# Side chains at the interface of a minibinder and a HEPN domain protein

The target is a bacterial HEPN AbiU2-like domain-containing protein, possibly a single domain of it.

Target sequence: MDFISHKFHGSFDSYQNLDEINFSIIPTGLKKLSFFEDDVFLGMQAMNVGLVDQLITQYEYTLLREYNEIERTPDSTMAVSALSQMWIYAVYEVLRMWRDRKFEFEKLQRNGGIKPKISSMVDDPQNLTVEIRKEQMLRFQNDAKYRERINNVWDGIEEIFRAIELLRINLAKHCAPGKDNIIPRSPGYARINDWCGAMDYQLIDKNKNYTEIDGDRYYTYLNRRDIADALRNFIIGFSD

Its site is mostly helical, with a largely nonpolar surface bordered by charged residues. The 74-residue minibinder meets it with a loop and two helices.

Starting binder sequence: DFDDFDDLFGDDDDTSPEGDERKARAIYFTLAMSYAALLALEQSGDEELREEHMERWGRFLAVADRFFERVAAK

Folding the sequences together gives this model.
């Protein structure tokens, strides 16, 4: 059962307390992944989203405490929401760029296009990113273990990427993406999660009825903390 | 997998004036996130991670500096 589908099947909302979270896992693990470890721009972005997770998580627990004390939406809600949105956009971009590079290299290799692509890329001695990308293409062509590791990374993060896409779409537009049955229910509207303080966004499954008789729910909630926890779980399970 | 939204960071290979603007925004966004990351590192006390962040930060600044030199030379 994938990450998103699991949230429709009942309670999945067991959140660790703030002092139980190992915040070093995400930045330490993300920076070591393929593409991030040797690309200065992407690697810095990946490390940053991992580090900033700690700061936003602390603000979310402070917000939850205030919410419980005054029993109305605290004034700080908009600031916490804004920081969470910035983090969601940053994670989306980091994972999208990783995914796009993988798919580009696969397409080039299938079509015999890696060497022609490298030949068309103009060297810039003042921009090492071009040289690094060429070296990655050559390694992708010639090293089967490198390709296998990249595939295993994607197998572990594909569900997380779908979840972050749903959050991004909820934040940006009313429109549901293409062919996915799971869509935002009230795009742009969020509530404070009662257990972790993150902003909850409602999702619905278009193919389910409005009852829970079969043990499935037609709706669920997704928040920033769900993404961070999924990233931690992936990193803990990866490379071991 | 289609996405109708403008991406914040854009295409790495785009050297048009629009591509340069997007890359500049991505650099400034990365700098802002790096400052927030420094605050998190002060709280964590993880010396090894702090040293690695500082190394990556130095390398990032060198890339960003070369980018702005290239843009200024146009």
């Amino acid at each position: 059962m994938d990450f998103i589908s699991h949230k429709f099947h009942g309670s999945f909302d067991s959140y660790q307390n703030l002092d139980e979270i190992n915040f070093s896992i995400i930045p330490t693990g993300l920076k070591k992944l393929s593409f991030f470890e040797d690309d200065v721009f992407l690697g810095m972005q990946a490390m940053n989203v991992g580090l900033v997770d700690q700061l936003i998580t602390q603000y979310e627990y402070t917000l939850l405490r205030e919410y419980n004390e005054i029993e109305r939406t605290p004034d700080s809600t908009m600031a916490v929401s804004a920081l969470s949105q910035m983090w969601i956009y940053a994670v989306y971009e980091v994972l999208r760029m990783w995914r796009d590079r993988k798919f580009e290299f696969e397409k080039l290799q299938r079509n015999g296009g890696i060497k022609p692509k490298i030949s068309s890329m103009v060297d810039d001695p003042q921009n090492l990113t071009v040289e690094i990308r060429k070296e990655q293409m050559l390694r992708f062509q010639n090293d089967a273990k490198y390709r296998e590791r990249i595939n295993n990374v994607w197998d572990g993060i594909e569900e997380i990427f779908r979840a972050i896409e749903l959050l991004r779409i909820n934040l940006a537009k009313h429109c549901a993406p293409g062919k996915d049955n799971i869509i935002p229910r009230s795009p742009g509207y969020a509530r404070i999660n009662d257990w972790c303080g993150a902003m909850d966004y409602q999702l619905i499954d278009k193919n389910k009825n409005y009852t829970e008789i079969d043990g499935d729910r037609y709706y669920t909630y997704l928040n920033r903390r769900d993404i961070a926890d999924a990233l931690r779980n992936f990193i803990i399970g990866f490379s071991d | 997998d289609f996405d109708d939204f403008d991406d914040l960071f854009g295409d790495d290979d785009d050297t048009s004036p629009e591509g340069d603007e997007r890359k500049a925004r991505a650099i400034y966004f990365t700098l802002a996130m790096s400052y927030a990351a420094l605050l998190a590192l002060e709280q964590s006390g993880d010396e090894e991670l702090r040293e690695e962040h500082m190394e990556r930060w130095g390398r990032f600044l060198a890339v960003a500096d070369r980018f702005f030199e290239r843009v200024a030379a146009k």

All the structures and binding effects described here are computed predictions, not laboratory measurements. Each mutant is compared with the parent sequence, meaning the best design up to that point.

## The first helix

Binder A37 rests against target L51. Would the A37D mutant bind better or worse than the parent sequence?

Result: Far worse, in the prediction. The mutant cannot be placed reliably on the target, probably because aspartate brings extra bulk and a charge into a tight, partly nonpolar spot.

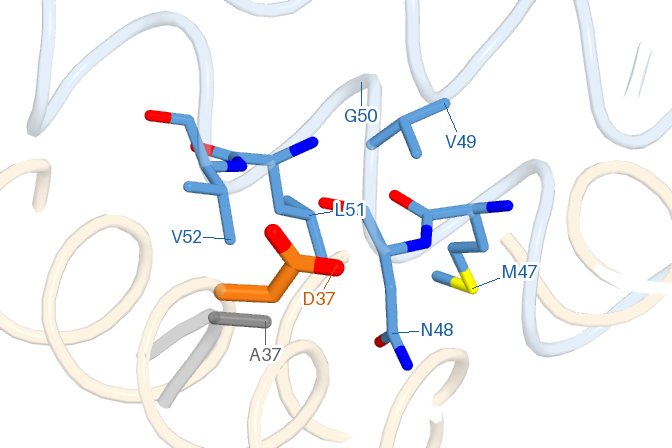
A37D is overlaid on the parent's pose near target N48, L51 and V52, with the old side chain gray, the new one orange and target residues blue. Only one of the repeated predictions is pictured each time, with dashes for its possible hydrogen bonds; the text counts only contacts that most of the models share.

Binder M33 touches target N48 and V52, while binder Q43 hydrogen-bonds to target Q58. Should you expect M33F with Q43E to boost binding?

Result: Yes, a boost is predicted, and both mutations enter the parent sequence. F33 keeps the old contacts and adds target V49, M86, W87 and A90, while E43 only grazes target L55 and Q58. The ring plausibly fills a nonpolar pocket, though neither mutation is tested alone.

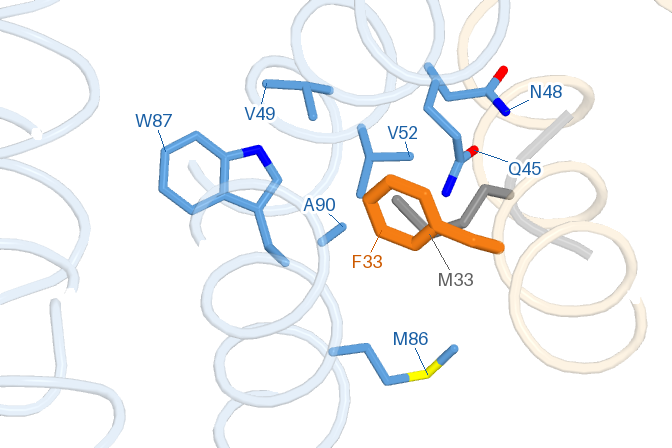
M33F is shown among target N48, V49, V52, M86, W87 and A90.

Binder D13 forms a salt bridge with target K117, and binder F33 occupies that pocket. Does combining D13E and F33S improve binding?

Result: No, predicted binding is far worse, and no dependable bound arrangement emerges. Serine would leave the pocket mostly empty, which seems more disruptive than lengthening an acid, but the two effects are not separated.

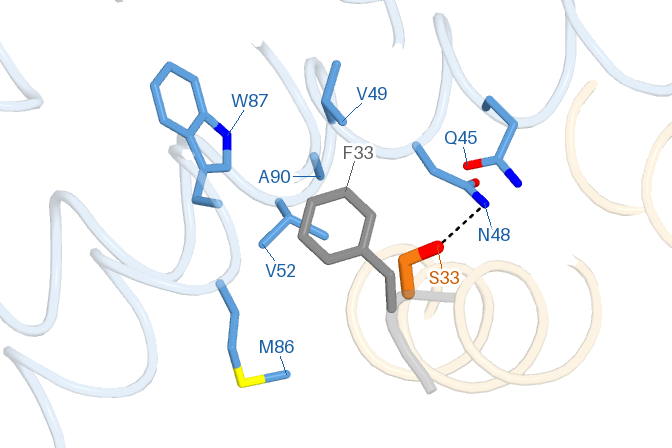
F33S is shown with target V49, V52, M86 and W87.

## The loop and the first helix

Binder D6, in the loop, just brushes target R168. Is binding diminished in the D6F mutant?

Result: No, it is predicted to stay about the same, and the parent sequence is kept. F6 lies against target E93 and binder D3 pairs with target R168, but binder D7 loses its packing against target R96. These shifts may cancel out.

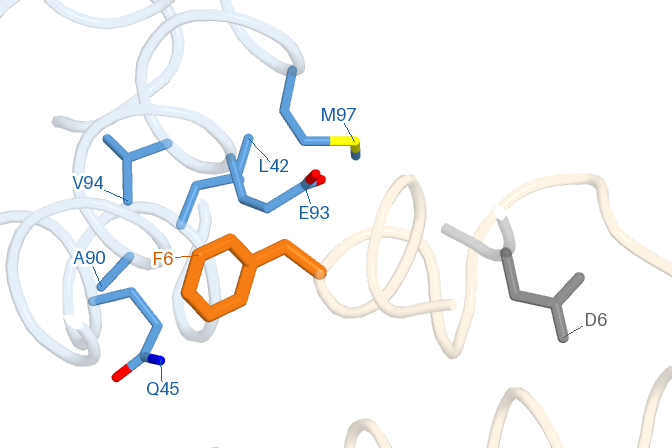
D6F is shown near target Q45, E93 and M97, with the old binder overlaid on the new pose.

Binder D6 thus remains, in light contact with target R168. Would the D6W mutant bind better or worse than the parent sequence?

Result: Neither; computed binding is about the same, so D6 stays. W6 reaches target Y89 and E93, and binder D7 again loses its packing against target R96. Either ring seems to trade one loop contact for another.

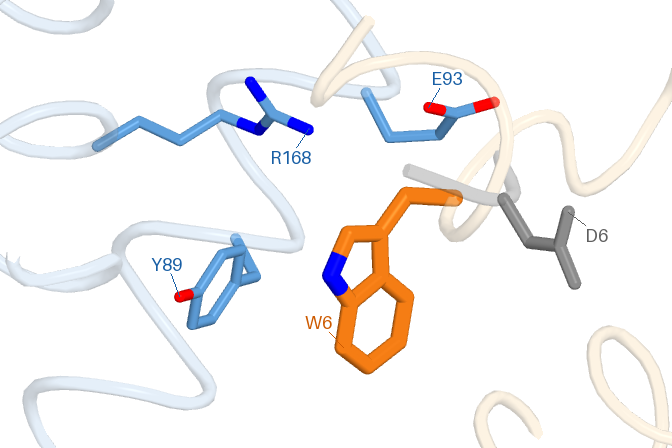
D6W is shown near target Y89, E93 and R168, with the old binder overlaid on the new pose.

In the first helix, binder A26 has no consistent target contact, while binder A37 sits against target N48 and L51. Should you expect A26R with A37R to strengthen binding?

Result: No, expect a steep decline, with no trustworthy placement of the binder. As with aspartate, a larger, charged residue probably fits poorly at position 37, although A26R may contribute.

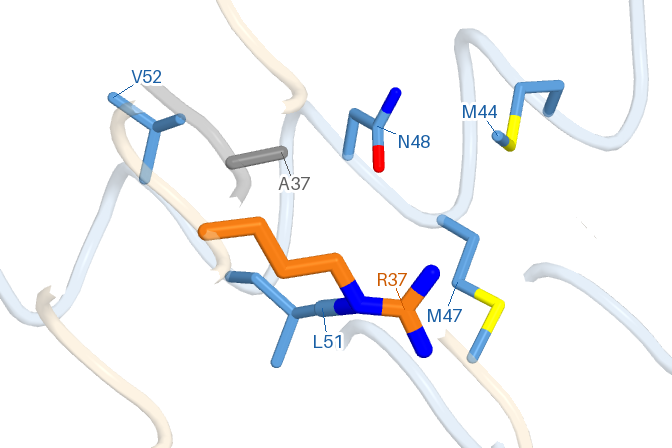
A37R is shown beside target M47, N48, L51 and V52.

Back in the loop, binder D12 forms a salt bridge with target R101. Does D12E make the binder hold the target better?

Result: Yes, predicted binding goes up, and D12E joins the parent sequence. E12 keeps that bridge, adds one to target R133 and touches target M97. The extra methylene probably lets the acid reach both arginines. Binder D1 and F2 also gain contacts with target K179 and A176, respectively.

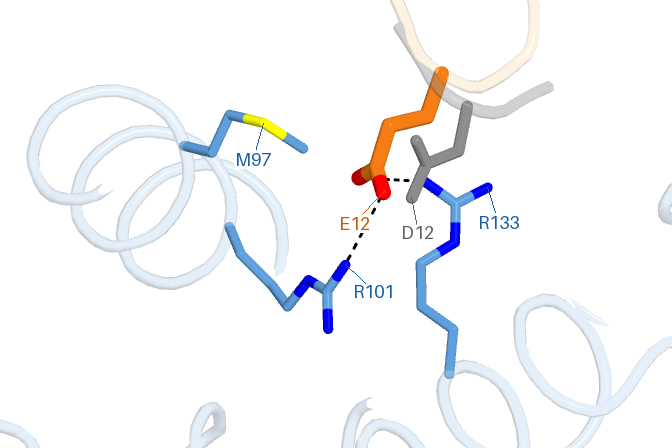
D12E is shown with target M97, R101 and R133.

Binder L8 lies against target E93 and hydrogen-bonds to it through the backbone. Is binding weakened in the L8F mutant?

Result: No, modelled binding is essentially unchanged, and L8 is retained. F8 makes the same contacts, suggesting that the backbone bond matters more than which nonpolar side chain accompanies it.

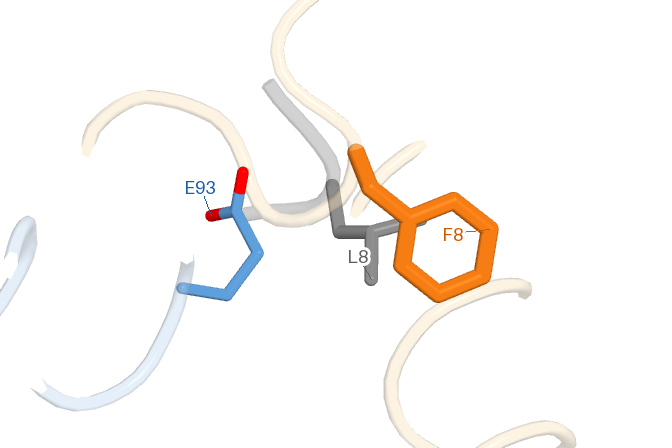
L8F is shown beside target E93.

Binder F33 is surrounded by target N48, V49, V52, M86, W87 and A90. Would F33Y bind better or worse than the parent sequence?

Result: Worse, by prediction. Y33 hydrogen-bonds to the backbone of target W87 but loses target M86, and some loop contacts disappear. The new bond may not repay the cost of burying a hydroxyl in a nonpolar pocket.

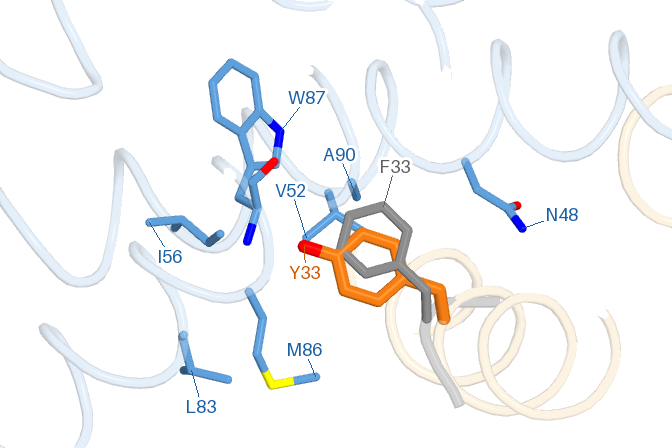
F33Y is shown among target N48, V52, M86, W87 and A90.

Binder F9 touches target F41 and M97, and binder A36 touches target V52. Should you expect a boost from F9D with A36L?

Result: No, expect a decline. L36 adds target L83, but D9 sits against target R96, away from the ring's nonpolar partners. Losing that packing is a plausible cause, though this pair alone cannot establish it.

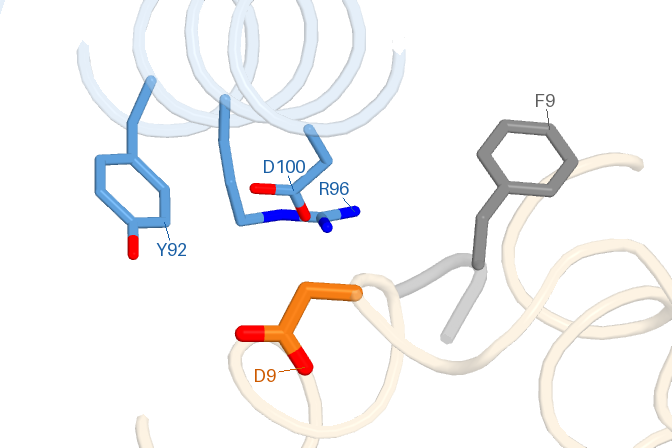
F9D is shown near target Y92, R96 and D100, with the old binder overlaid on the new pose.

## Across both helices

Binder R59, in the second helix, skims target V40. Does R59F improve binding?

Result: No, it is predicted to bind worse. F59 settles against target V40, so the local contact does not explain the decline. Binder D1 and F2 lose distant contacts, but the connection is uncertain.

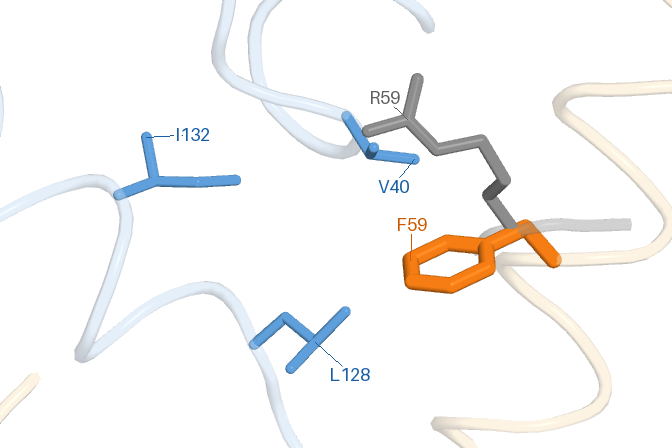
R59F is shown with target V40, L128 and I132.

Binder A36 still contacts target V52. Is binding diminished by A36L alone?

Result: No; predicted binding is enhanced, and A36L is carried forward. L36 spans target V52 and L55, probably covering nonpolar surface beyond alanine's reach. This also points to F9D as the harmful mutation in the earlier pair.

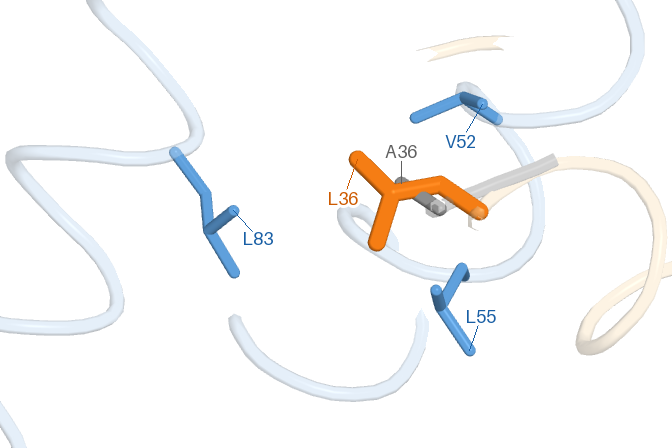
A36L is shown with target V52, L55 and L83.

Binder W57, in the second helix, leans on target M44. Would W57L bind better or worse than the parent sequence?

Result: Better, as modelled, and this mutant becomes the parent sequence. L57 still touches target M44, and binder R56 now packs against target K31 and M44. The smaller side chain may give its neighbor room to settle.

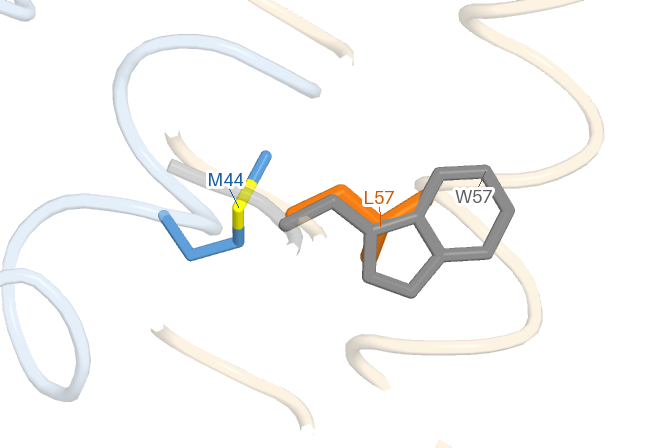
W57L is shown beside target M44.

Binder L49, in the same helix, contacts target M47 and L51. Should you expect L49A to boost binding?

Result: No, expect it to fall. A49 makes no lasting target contact, and nearby binder E52 and H53 lose some packing. Alanine appears too short to anchor this end of the helix.

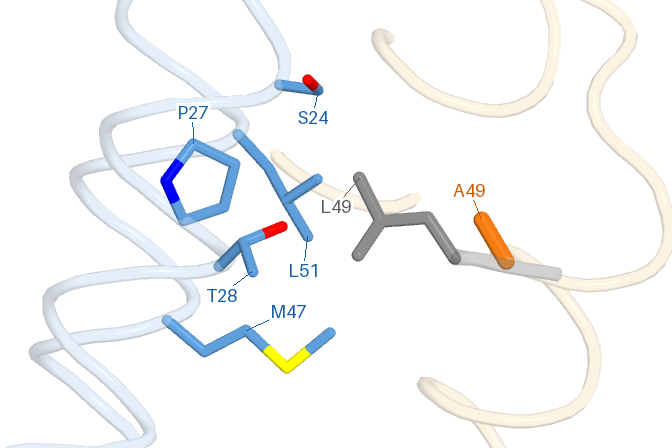
L49A is shown near target P27, M47 and L51.

At the helix's other end, binder R70 touches N127 in a target loop. Does R70N make binding stronger?

Result: No, predicted binding stays about the same, and R70 is kept. N70 only brushes target D124 and N127, while binder R66 gains a salt bridge to target D124, perhaps compensating.

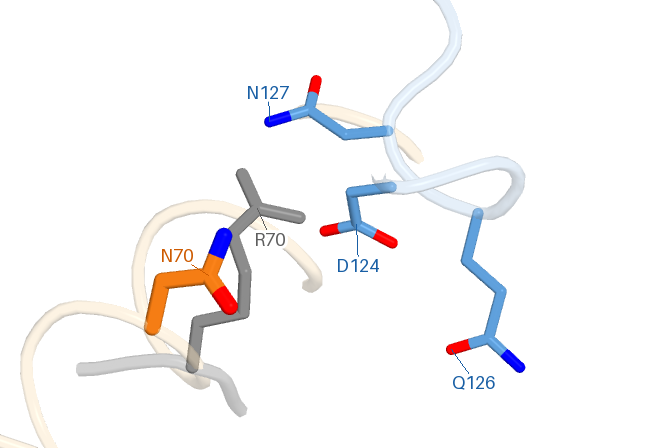
R70N is shown with target D124, Q126 and N127.

In the first helix, binder A37 still meets target N48 and L51. Is binding diminished in the A37G mutant?

Result: No, it is computed to be about the same, and the parent sequence stands. G37 makes only faint contact with target L51 and V52, while binder A40 gains contact with target L51 and L55. Small size seems to be the main requirement here.

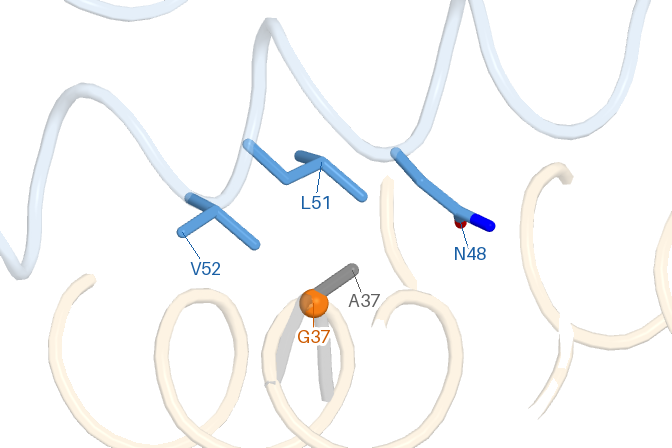
A37G is shown with target N48, L51 and V52.

## The whole interface

The best design carries D12E, M33F, A36L, Q43E and W57L. It is predicted to bind far better than the start, with a confidently modelled interface.

Final binder sequence: DFDDFDDLFGDEDDTSPEGDERKARAIYFTLAFSYLALLALEESGDEELREEHMERLGRFLAVADRFFERVAAK

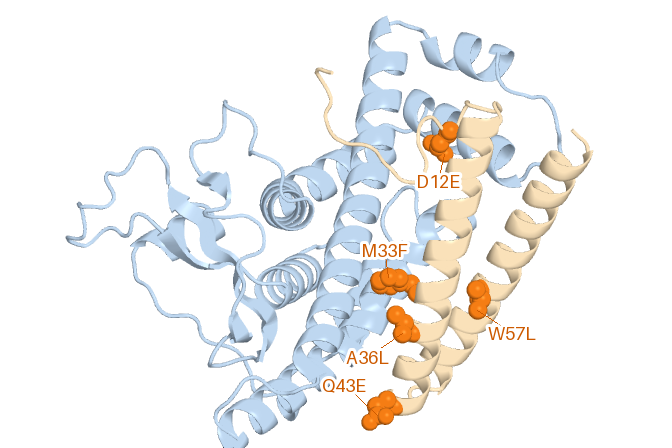
The final complex shows the target in pale blue and the binder in pale orange, with side chains that differ from the start as orange spheres.

The predictions favor a nonpolar core of well-fitted side chains: binder F33 in the pocket around target V52, M86 and W87, and leucines at binder positions 36, 49 and 57, reaching target L55, L51 and M44, respectively. Binder position 37 suits alanine or glycine. In the loop, they favor binder F9 against target F41 and M97, and binder E12 bridging target R101 and R133.

They argue against charge or bulk at binder position 37, polar replacements at 33 and probably 9, shortening L49, and phenylalanine at 59. Aromatic rings at binder positions 6 and 8 bring no predicted gain.